# Substitutions in a minibinder against an Actinomycetes carrier domain-containing protein

The target was a carrier domain-containing protein from Actinomycetes.

Target sequence: MADDRQPWQLKIDKEAPSMTEPATAVPVPEPDDVLTGLRDALTDVLDADDLAKIDVGAVDARTPLLSLPVDSLALMELMTRIEDRFRVYIPEDRAYAFTTVGEVVDYVRDKAAAKAARKQG

Starting binder, 70 residues: SPASQRYKQLVREFRAAKRRGNLAGMRRALRDTQVEYDKGNPVDRIYSQILIDDFQINIAEVARKQAAAQ

Folding the sequences together gives this model.
């Protein structure tokens, strides 16, 4: 049967890496690695005034996304940076459904795990 | 989706214009996003409407700040 997955799902499948170097990214990133990536992305996405409103280093899995100075436009850019860093796809309907930072971390890890499982099969 | 990729690019352009205080650039990105909205699949419109609403709010904010500075 032909591949009938949506185009955004195919992005994940087509990004299977060459495994030529030992320093390649771990297929399933650790929770702290995803959290670090999210803190980095917040620092890149937020301007100085908004960054001054929060302690980026204190952001953790329990942090509500609504407590961050992130509107829907900043949220989309944040999610795009996370997609690029961890090589996962986050559809808009999922991006706007997250309530905590921990949910983003879990989603990224779940997608990475699903990708790794398909490579083992 | 291709539509999702186009919206992500337009958001990036809008936010770059906002960082520069370029109100005309912000309005161009809104117009281009409205064009994509009008061409788009009805299933995707809920999320593009959220973006368009926030584009308009951000434009109003920048326009007010620039008018107050003059």
């Amino acid at each position: 049967m032909a591949d009938d997955r949506q185009p955004w799902q195919l992005k994940i499948d087509k990004e299977a890496p060459s495994m030529t170097e030992p320093a390649t990214a771990v297929p399933v990133p650790e929770p702290d690695d995803v959290l670090t990536g999210l803190r980095d992305a917040l620092t890149d996405v937020l301007d100085a005034d908004d960054l001054a409103k929060i302690d980026v280093g204190a952001v953790d899995a329990r942090t509500p996304l609504l407590s961050l100075p992130v509107d829907s436009l900043a949220l989309m850019e944040l999610m795009t940076r996370i997609e690029d860093r961890f090589r996962v796809y986050i559809p808009e309907d999922r991006a706007y459904a997250f309530t905590t930072v921990g949910e983003v971390v879990d989603y990224v890890r779940d997608k990475a795990a699903a990708k790794a499982a398909r490579k083992q099969g | 989706s291709p539509a999702s990729q186009r919206y992500k690019q337009l958001v990036r352009e809008f936010r770059a214009a906002k960082r520069r205080g370029n109100l005309a650039g912000m309005r161009r990105a809104l117009r281009d996003t409205q064009v994509e909205y009008d061409k788009g699949n009805p299933v995707d419109r809920i999320y593009s409407q959220i973006l368009i609403d926030d584009f308009q709010i951000n434009i109003a904010e920048v326009a007010r700040k620039q008018a107050a500075a003059q």

All structures and effects on binding described here were computed, and none has been tested by experiment.

## Mutant 1: Ser1Tyr + Ser4Pro

In the starting binder, Ser1 lay in a loop without steady target contact, and Ser4, in helix 1, hydrogen-bonded to target Glu92. The Ser1Tyr + Ser4Pro variant was predicted to be affinity-reducing. It could not be placed reliably on the target. Proline removes the hydroxyl and can disturb a helix, a plausible cause, but its effect was not separated from that of the tyrosine.

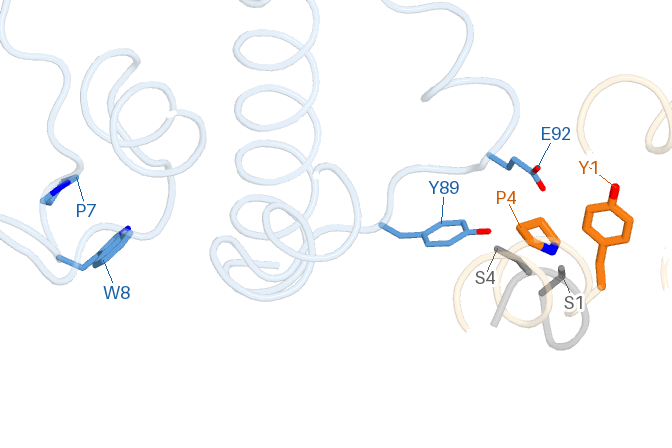
Ser1Tyr + Ser4Pro with target Pro7, Trp8, Tyr89 and Glu92, showing old side chains in gray, new ones in orange and target residues in blue. Here and below, any dashes link polar atoms that lie close in one sampled model; the text goes by what most predictions agree on, which may be fewer bonds.

## Mutant 2: Tyr47Phe

Binder Tyr47, in helix 3, rested against target Glu92, Asp93 and Tyr96. Under Tyr47Phe, the interface was expected to become neither stronger nor weaker, and the starting design remained the running best. Phe47 still met target Glu92 and Tyr96 and traded Asp93 for Met76, suggesting that the hydroxyl contributed little.

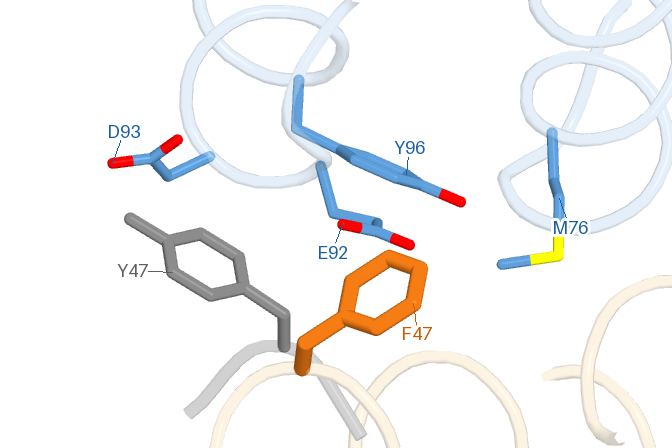
Tyr47Phe with target Met76, Glu92, Asp93 and Tyr96.

## Mutant 3: Arg19Tyr

Binder Arg19, in helix 1, had no consistent partner on the target. Were the binder to take on Arg19Tyr, the predicted result would be a large loss of binding. No dependable binding mode emerged, and direct contacts did not explain the loss. The positive charge may help attract this acidic target from a distance.

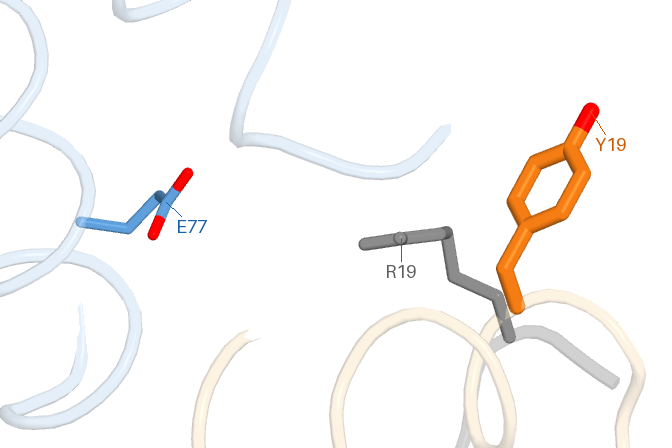
Arg19Tyr with target Glu77.

## Mutant 4: Lys8Gly

Binder Lys8, in helix 1, lay against target Met76 and formed a salt bridge with Glu83. When introduced into this binder, Lys8Gly was predicted to impair binding severely. The binder's placement became uncertain. Glycine supplies neither the hydrocarbon stem nor the charged tip of lysine, and its flexibility may also have weakened the helix.

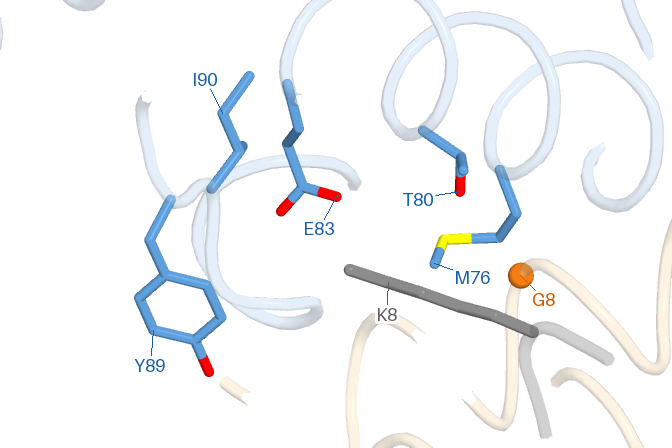
Lys8Gly with target Met76, Thr80 and Glu83.

## Mutant 5: Arg19His + Ile50Phe

Binder Arg19 lacked steady target contact, while Ile50, in helix 3, only grazed target Ser72. The Arg19His + Ile50Phe variant was computed to be strongly affinity-reducing. It gave no well-defined complex. A mostly neutral histidine could have reduced electrostatic attraction, or the phenyl ring could have crowded the interface; the pairing left both possibilities open.

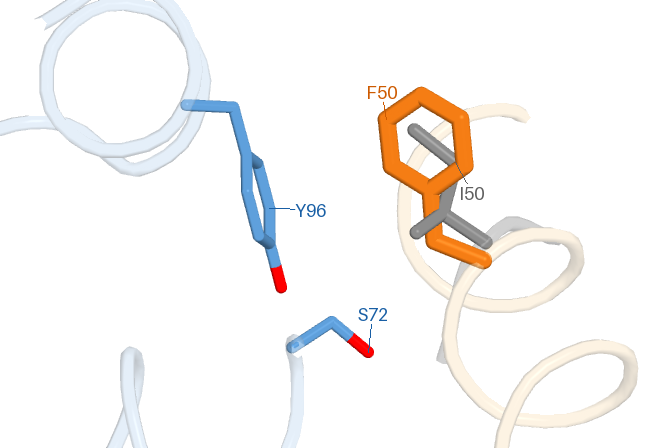
Ile50Phe with target Ser72 and Tyr96.

## Mutant 6: Val11Leu

Binder Val11, in helix 1, nestled against the hydrophobic target residues Leu73 and Met76. Under Val11Leu, the interface was predicted to become weaker. The new contacts could not be assigned with confidence. Since leucine is also hydrophobic, the likelier problem was shape: it reaches farther than valine, and the space may be tight.

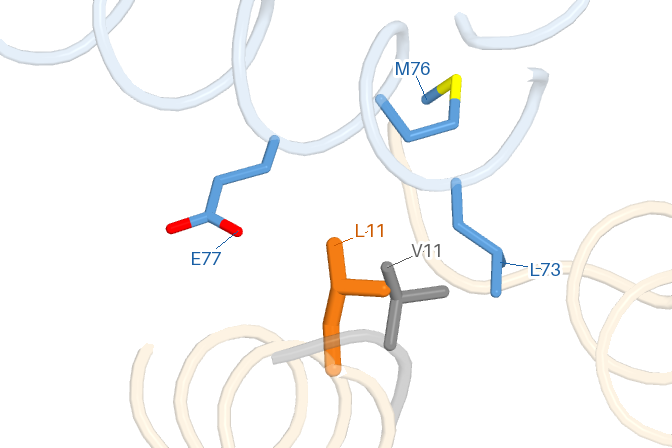
Val11Leu with target Leu73, Met76 and Glu77.

## Mutant 7: Lys8Asn + Val11Met

Binder Lys8 and Val11 both touched target Met76, with the lysine also pairing with target Glu83 and the valine meeting target Leu73. Were the binder to take on Lys8Asn + Val11Met, a large loss of binding would be expected. No trustworthy arrangement of the chains resulted. The missing charge and the longer side chain at position 11 could each have contributed.

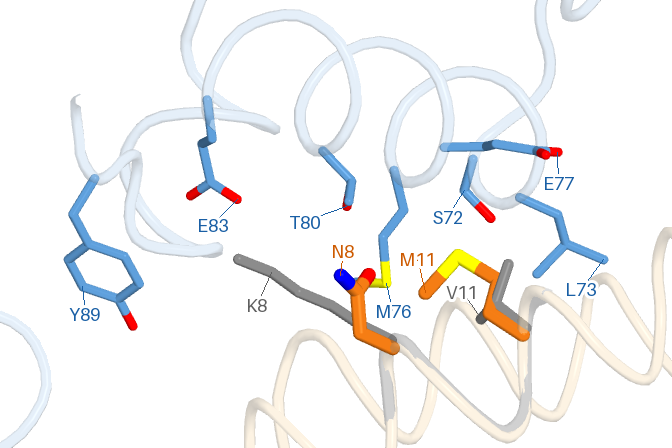
Lys8Asn + Val11Met, laid onto the earlier design's pose, with target Leu73, Met76 and Glu83.

## Mutant 8: Ile50Gln

Binder Ile50 made only marginal contact with target Ser72. On its own, Ile50Gln impaired modelled binding. The bound geometry was unresolved, and so faint an original contact did not account for the result. Isoleucine may provide useful nonpolar surface here that a polar amide cannot.

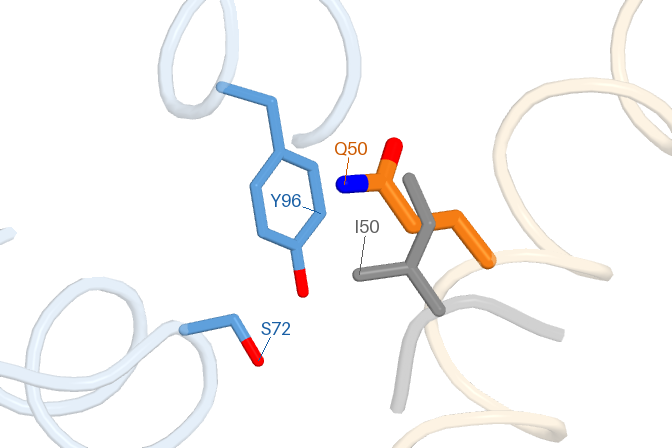
Ile50Gln with target Ser72 and Tyr96.

## Mutant 9: Tyr47Asn

A small amide replaced the ring of binder Tyr47, which had spanned target Glu92, Asp93 and Tyr96. The Tyr47Asn variant was predicted to be roughly affinity-neutral and was not carried forward. Asn47 retained only the contact with target Glu92. In the starting design, then, an aromatic ring seemed dispensable here.

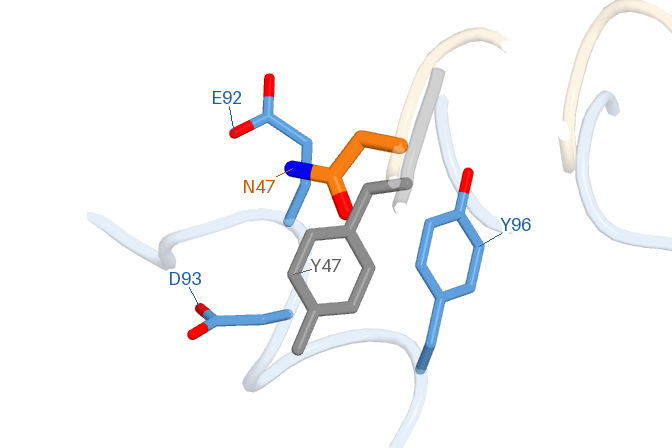
Tyr47Asn with target Glu92, Asp93 and Tyr96.

## Mutant 10: Lys8Asn

Binder Lys8, the partner of target Met76 and Glu83, was replaced this time with Val11 left intact. Under Lys8Asn, the interface was expected to become much weaker. The binder found no reliable position on the target. This substitution alone thus sufficed for a loss like that of mutant 7, probably because asparagine is short and cannot form a salt bridge.

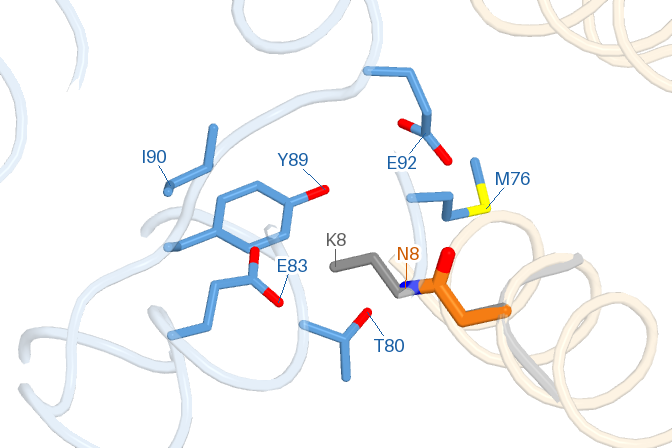
Lys8Asn, laid onto the earlier design's pose, with target Met76, Thr80 and Glu83.

## Mutant 11: Lys8His

Here an imidazole ring stood where binder Lys8 had reached target Met76 and Glu83. Were the binder to take on Lys8His, the computed result would be a large loss of binding. The complex was again poorly defined. Glycine, asparagine and histidine all lack lysine's reach and dependable positive charge, suggesting that one or both mattered.

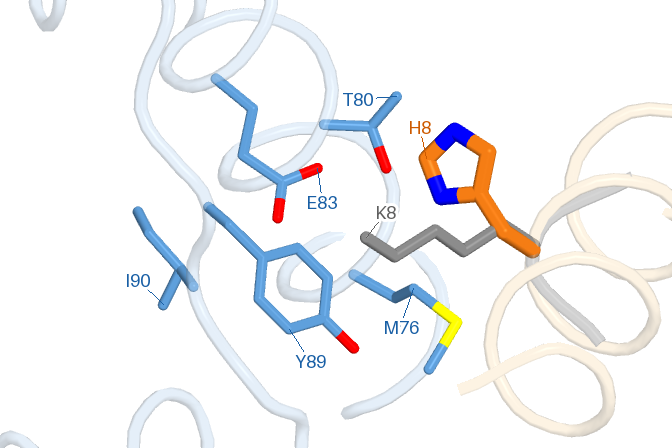
Lys8His, laid onto the earlier design's pose, with target Met76, Thr80 and Glu83.

## Mutant 12: Ser4Ala + Tyr47Ala

Binder Ser4 hydrogen-bonded to target Glu92, and binder Tyr47 covered target Glu92, Asp93 and Tyr96. Introduced together, Ser4Ala + Tyr47Ala were predicted to impair binding. No clear docking geometry remained. Trimming both side chains may have left too little contact around target Glu92, although neither substitution could be blamed individually.

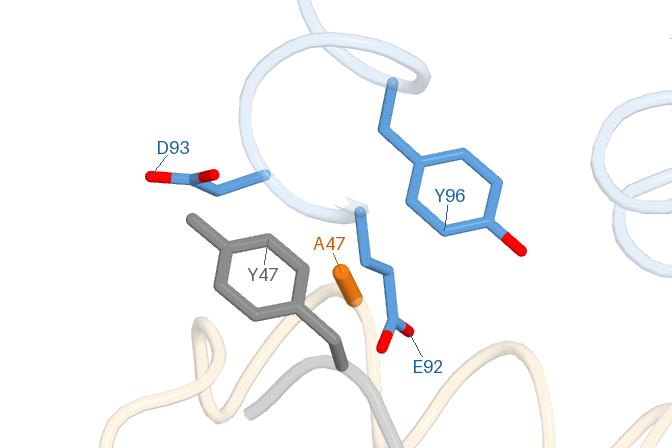
Tyr47Ala with target Glu92, Asp93 and Tyr96.

## Mutant 13: Tyr7Arg

Binder Tyr7, in helix 1, just brushed target Met76. The Tyr7Arg variant was predicted to be affinity-enhancing and became the running best.

Arg7 formed a salt bridge with target Glu92, the likely source of the gain. Elsewhere, binder Lys8 gained a hydrogen bond to the backbone of target Ile90, and binder Arg19 paired with target Glu77. In exchange, binder Leu51 lost contact with target Leu73 and Met76, and binder Asn58 lost its hydrogen bond to target Asp71.

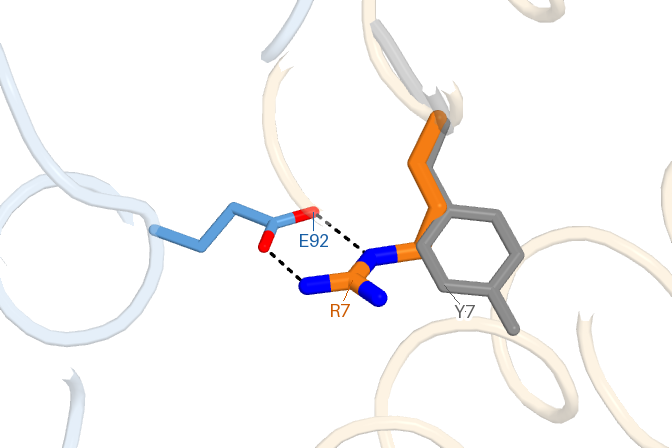
Tyr7Arg with target Glu92, the old binder laid onto the new pose.

## Mutant 14: Ser4Ala + Tyr47Phe

In the binder now carrying Arg7, Ser4 still hydrogen-bonded to target Glu92, and Tyr47 lay against target Glu92, Asp93 and Tyr96. Under Ser4Ala + Tyr47Phe, the modelled interface became stronger, and both substitutions joined the running best.

Ala4 only skimmed target Glu92, while Phe47 kept the tyrosine's partners. Binder Leu51 regained target Leu73, though the recently added bonds from binder Lys8 and Arg19 disappeared. With Arg7 engaging target Glu92, the hydroxyls may have been expendable, and alanine generally favors helices. Neither substitution was tested alone in this background, so the gain belonged to the pair.

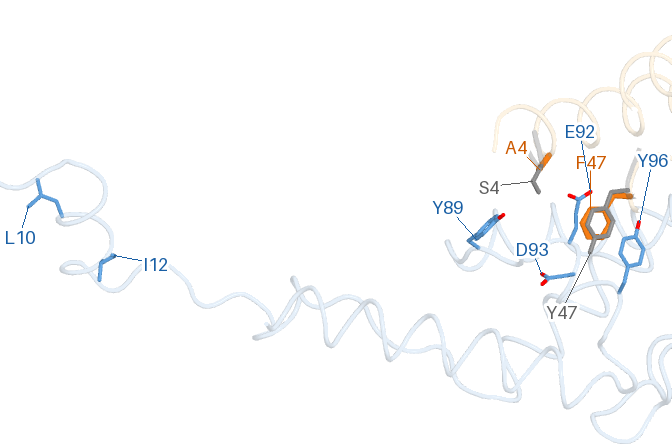
Ser4Ala + Tyr47Phe with target Tyr89, Glu92, Asp93 and Tyr96.

## Mutant 15: Asp54Thr

Binder Asp54, in helix 3, hydrogen-bonded to the backbone and side chain of target Ser72 and touched Leu73, while sitting near the like charge of target Asp71. Were the binder to take on Asp54Thr, the predicted result would be a large loss of binding.

Thr54 kept only the contact with target Leu73, which binder Leu51 no longer reached. The carboxylate's hydrogen bonds were apparently worth more than any relief from charge repulsion.

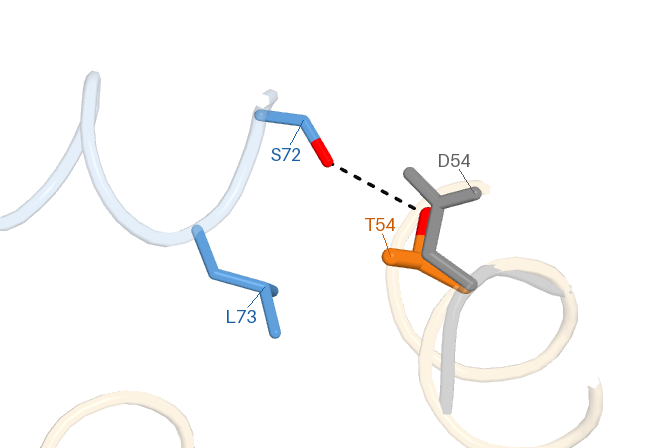
Asp54Thr with target Ser72 and Leu73, the old binder laid onto the new pose.

## Mutant 16: Phe47Ala

Binder Phe47 lay across target Glu92, Asp93 and Tyr96. When introduced into the running best, Phe47Ala was computed to impair binding severely.

Ala47 scarcely reached target Glu92. Binder Arg7 added packing there, but binder Leu51 lost target Leu73, and binder Asp54 drew away from target Asp71 and lost its bond to the Ser72 backbone. Given that asparagine had been tolerated earlier, alanine may be too small to keep helix 3 seated, or the ring may matter more in this background.

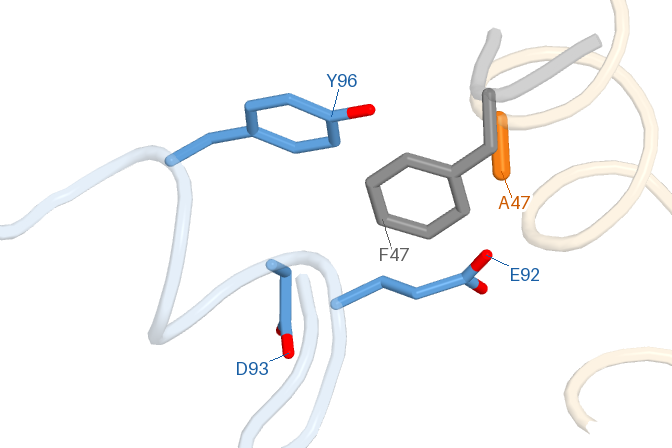
Phe47Ala with target Glu92, Asp93 and Tyr96.

## Mutant 17: Phe55Leu

Binder Phe55, in helix 3, leaned on target Leu73. The Phe55Leu variant was predicted to be strongly affinity-enhancing and became the running best. Leu55 kept the same partner, and binder Leu51 gained contact with target Ser72. The smaller side chain may have let helix 3 settle more snugly, though this modest change in contacts did not fully explain so large a gain.

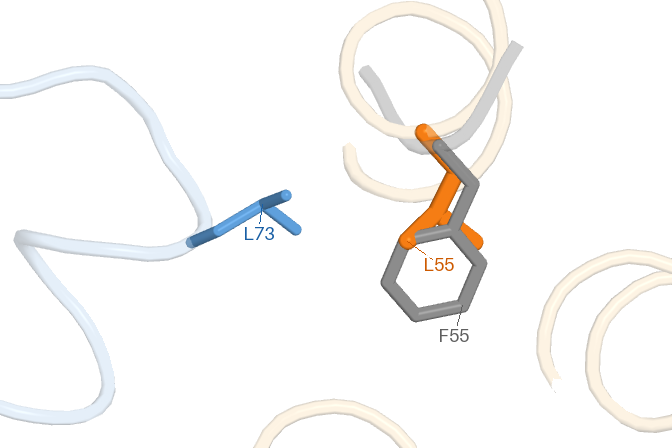
Phe55Leu with target Leu73.

## Mutant 18: Arg7Asn

A short, neutral amide replaced binder Arg7, which had formed a salt bridge with target Glu92. Under Arg7Asn, the interface was expected to become much weaker. The mutant could not be positioned with confidence, consistent with that charge pair helping to anchor helix 1.

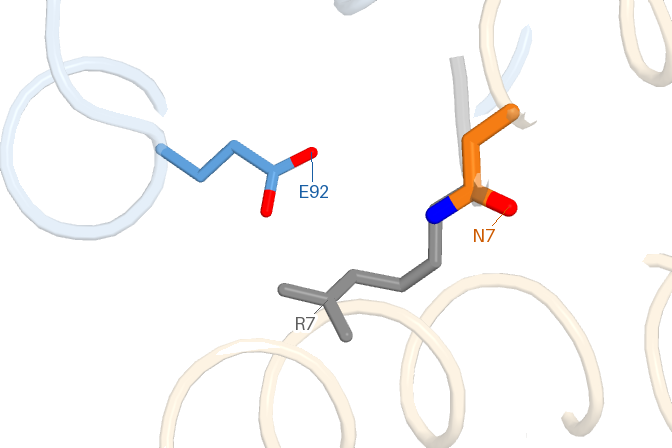
Arg7Asn with target Glu92.

## Mutant 19: Arg7Glu

This substitution reversed the charge of binder Arg7, the partner of target Glu92. Were the binder to take on Arg7Glu, the predicted result would be a large loss of binding. No convincing bound arrangement appeared. Glutamate would forfeit the salt bridge and probably repel target Glu92. Together with tyrosine and asparagine, it pointed to a preference for positive charge here.

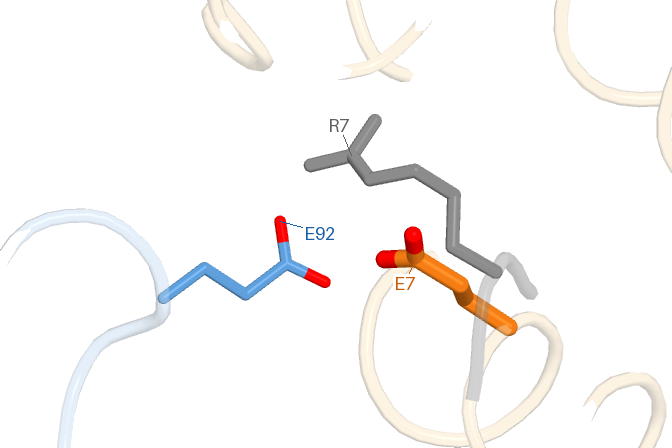
Arg7Glu with target Glu92.

## The final design and what the predictions favored

The overall best was mutant 17, carrying Ser4Ala + Tyr7Arg + Tyr47Phe + Phe55Leu. Its interface was modelled with confidence, and its predicted binding was far better than that of the starting design.

Final sequence: SPAAQRRKQLVREFRAAKRRGNLAGMRRALRDTQVEYDKGNPVDRIFSQILIDDLQINIAEVARKQAAAQ

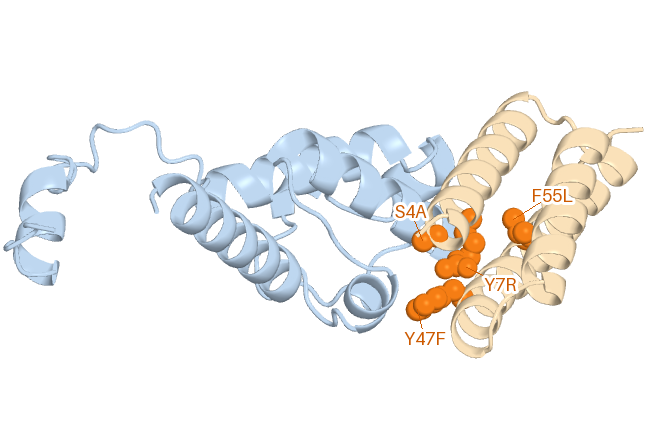
The whole final complex, with the target pale blue, the binder pale orange and side chains that differ from the start as orange spheres.

On binder helix 1, the predictions favored long, positive side chains facing the target's glutamates. Arg7 paired with target Glu92 and Lys8 with target Glu83, and every replacement of either sharply reduced predicted binding. Binder Arg15, never varied, paired with target Glu77 and hydrogen-bonded to the backbone of target Val45. Binder Arg19 also seemed worth keeping despite lacking a lasting contact.

Around target Leu73 and Met76, the predictions favored hydrophobic side chains of fitted size: valine over leucine at binder position 11, and leucine over phenylalanine at 55. Binder Phe14 and Leu51 completed this patch but were not varied.

On binder helix 3, they favored Asp54 for its hydrogen bonds to target Ser72, despite nearby target Asp71, which bonded to binder Asn58. Binder Phe47 and Ile50 both met target Tyr96 in the final model, although position 47 had accepted tyrosine, phenylalanine or asparagine about equally in the starting background.

The changes to avoid, by these predictions, were removing positive charge at binder positions 7, 8 or 19, lengthening Val11, placing glutamine at 50, cutting position 47 back to alanine and giving up the hydrogen bonds of Asp54.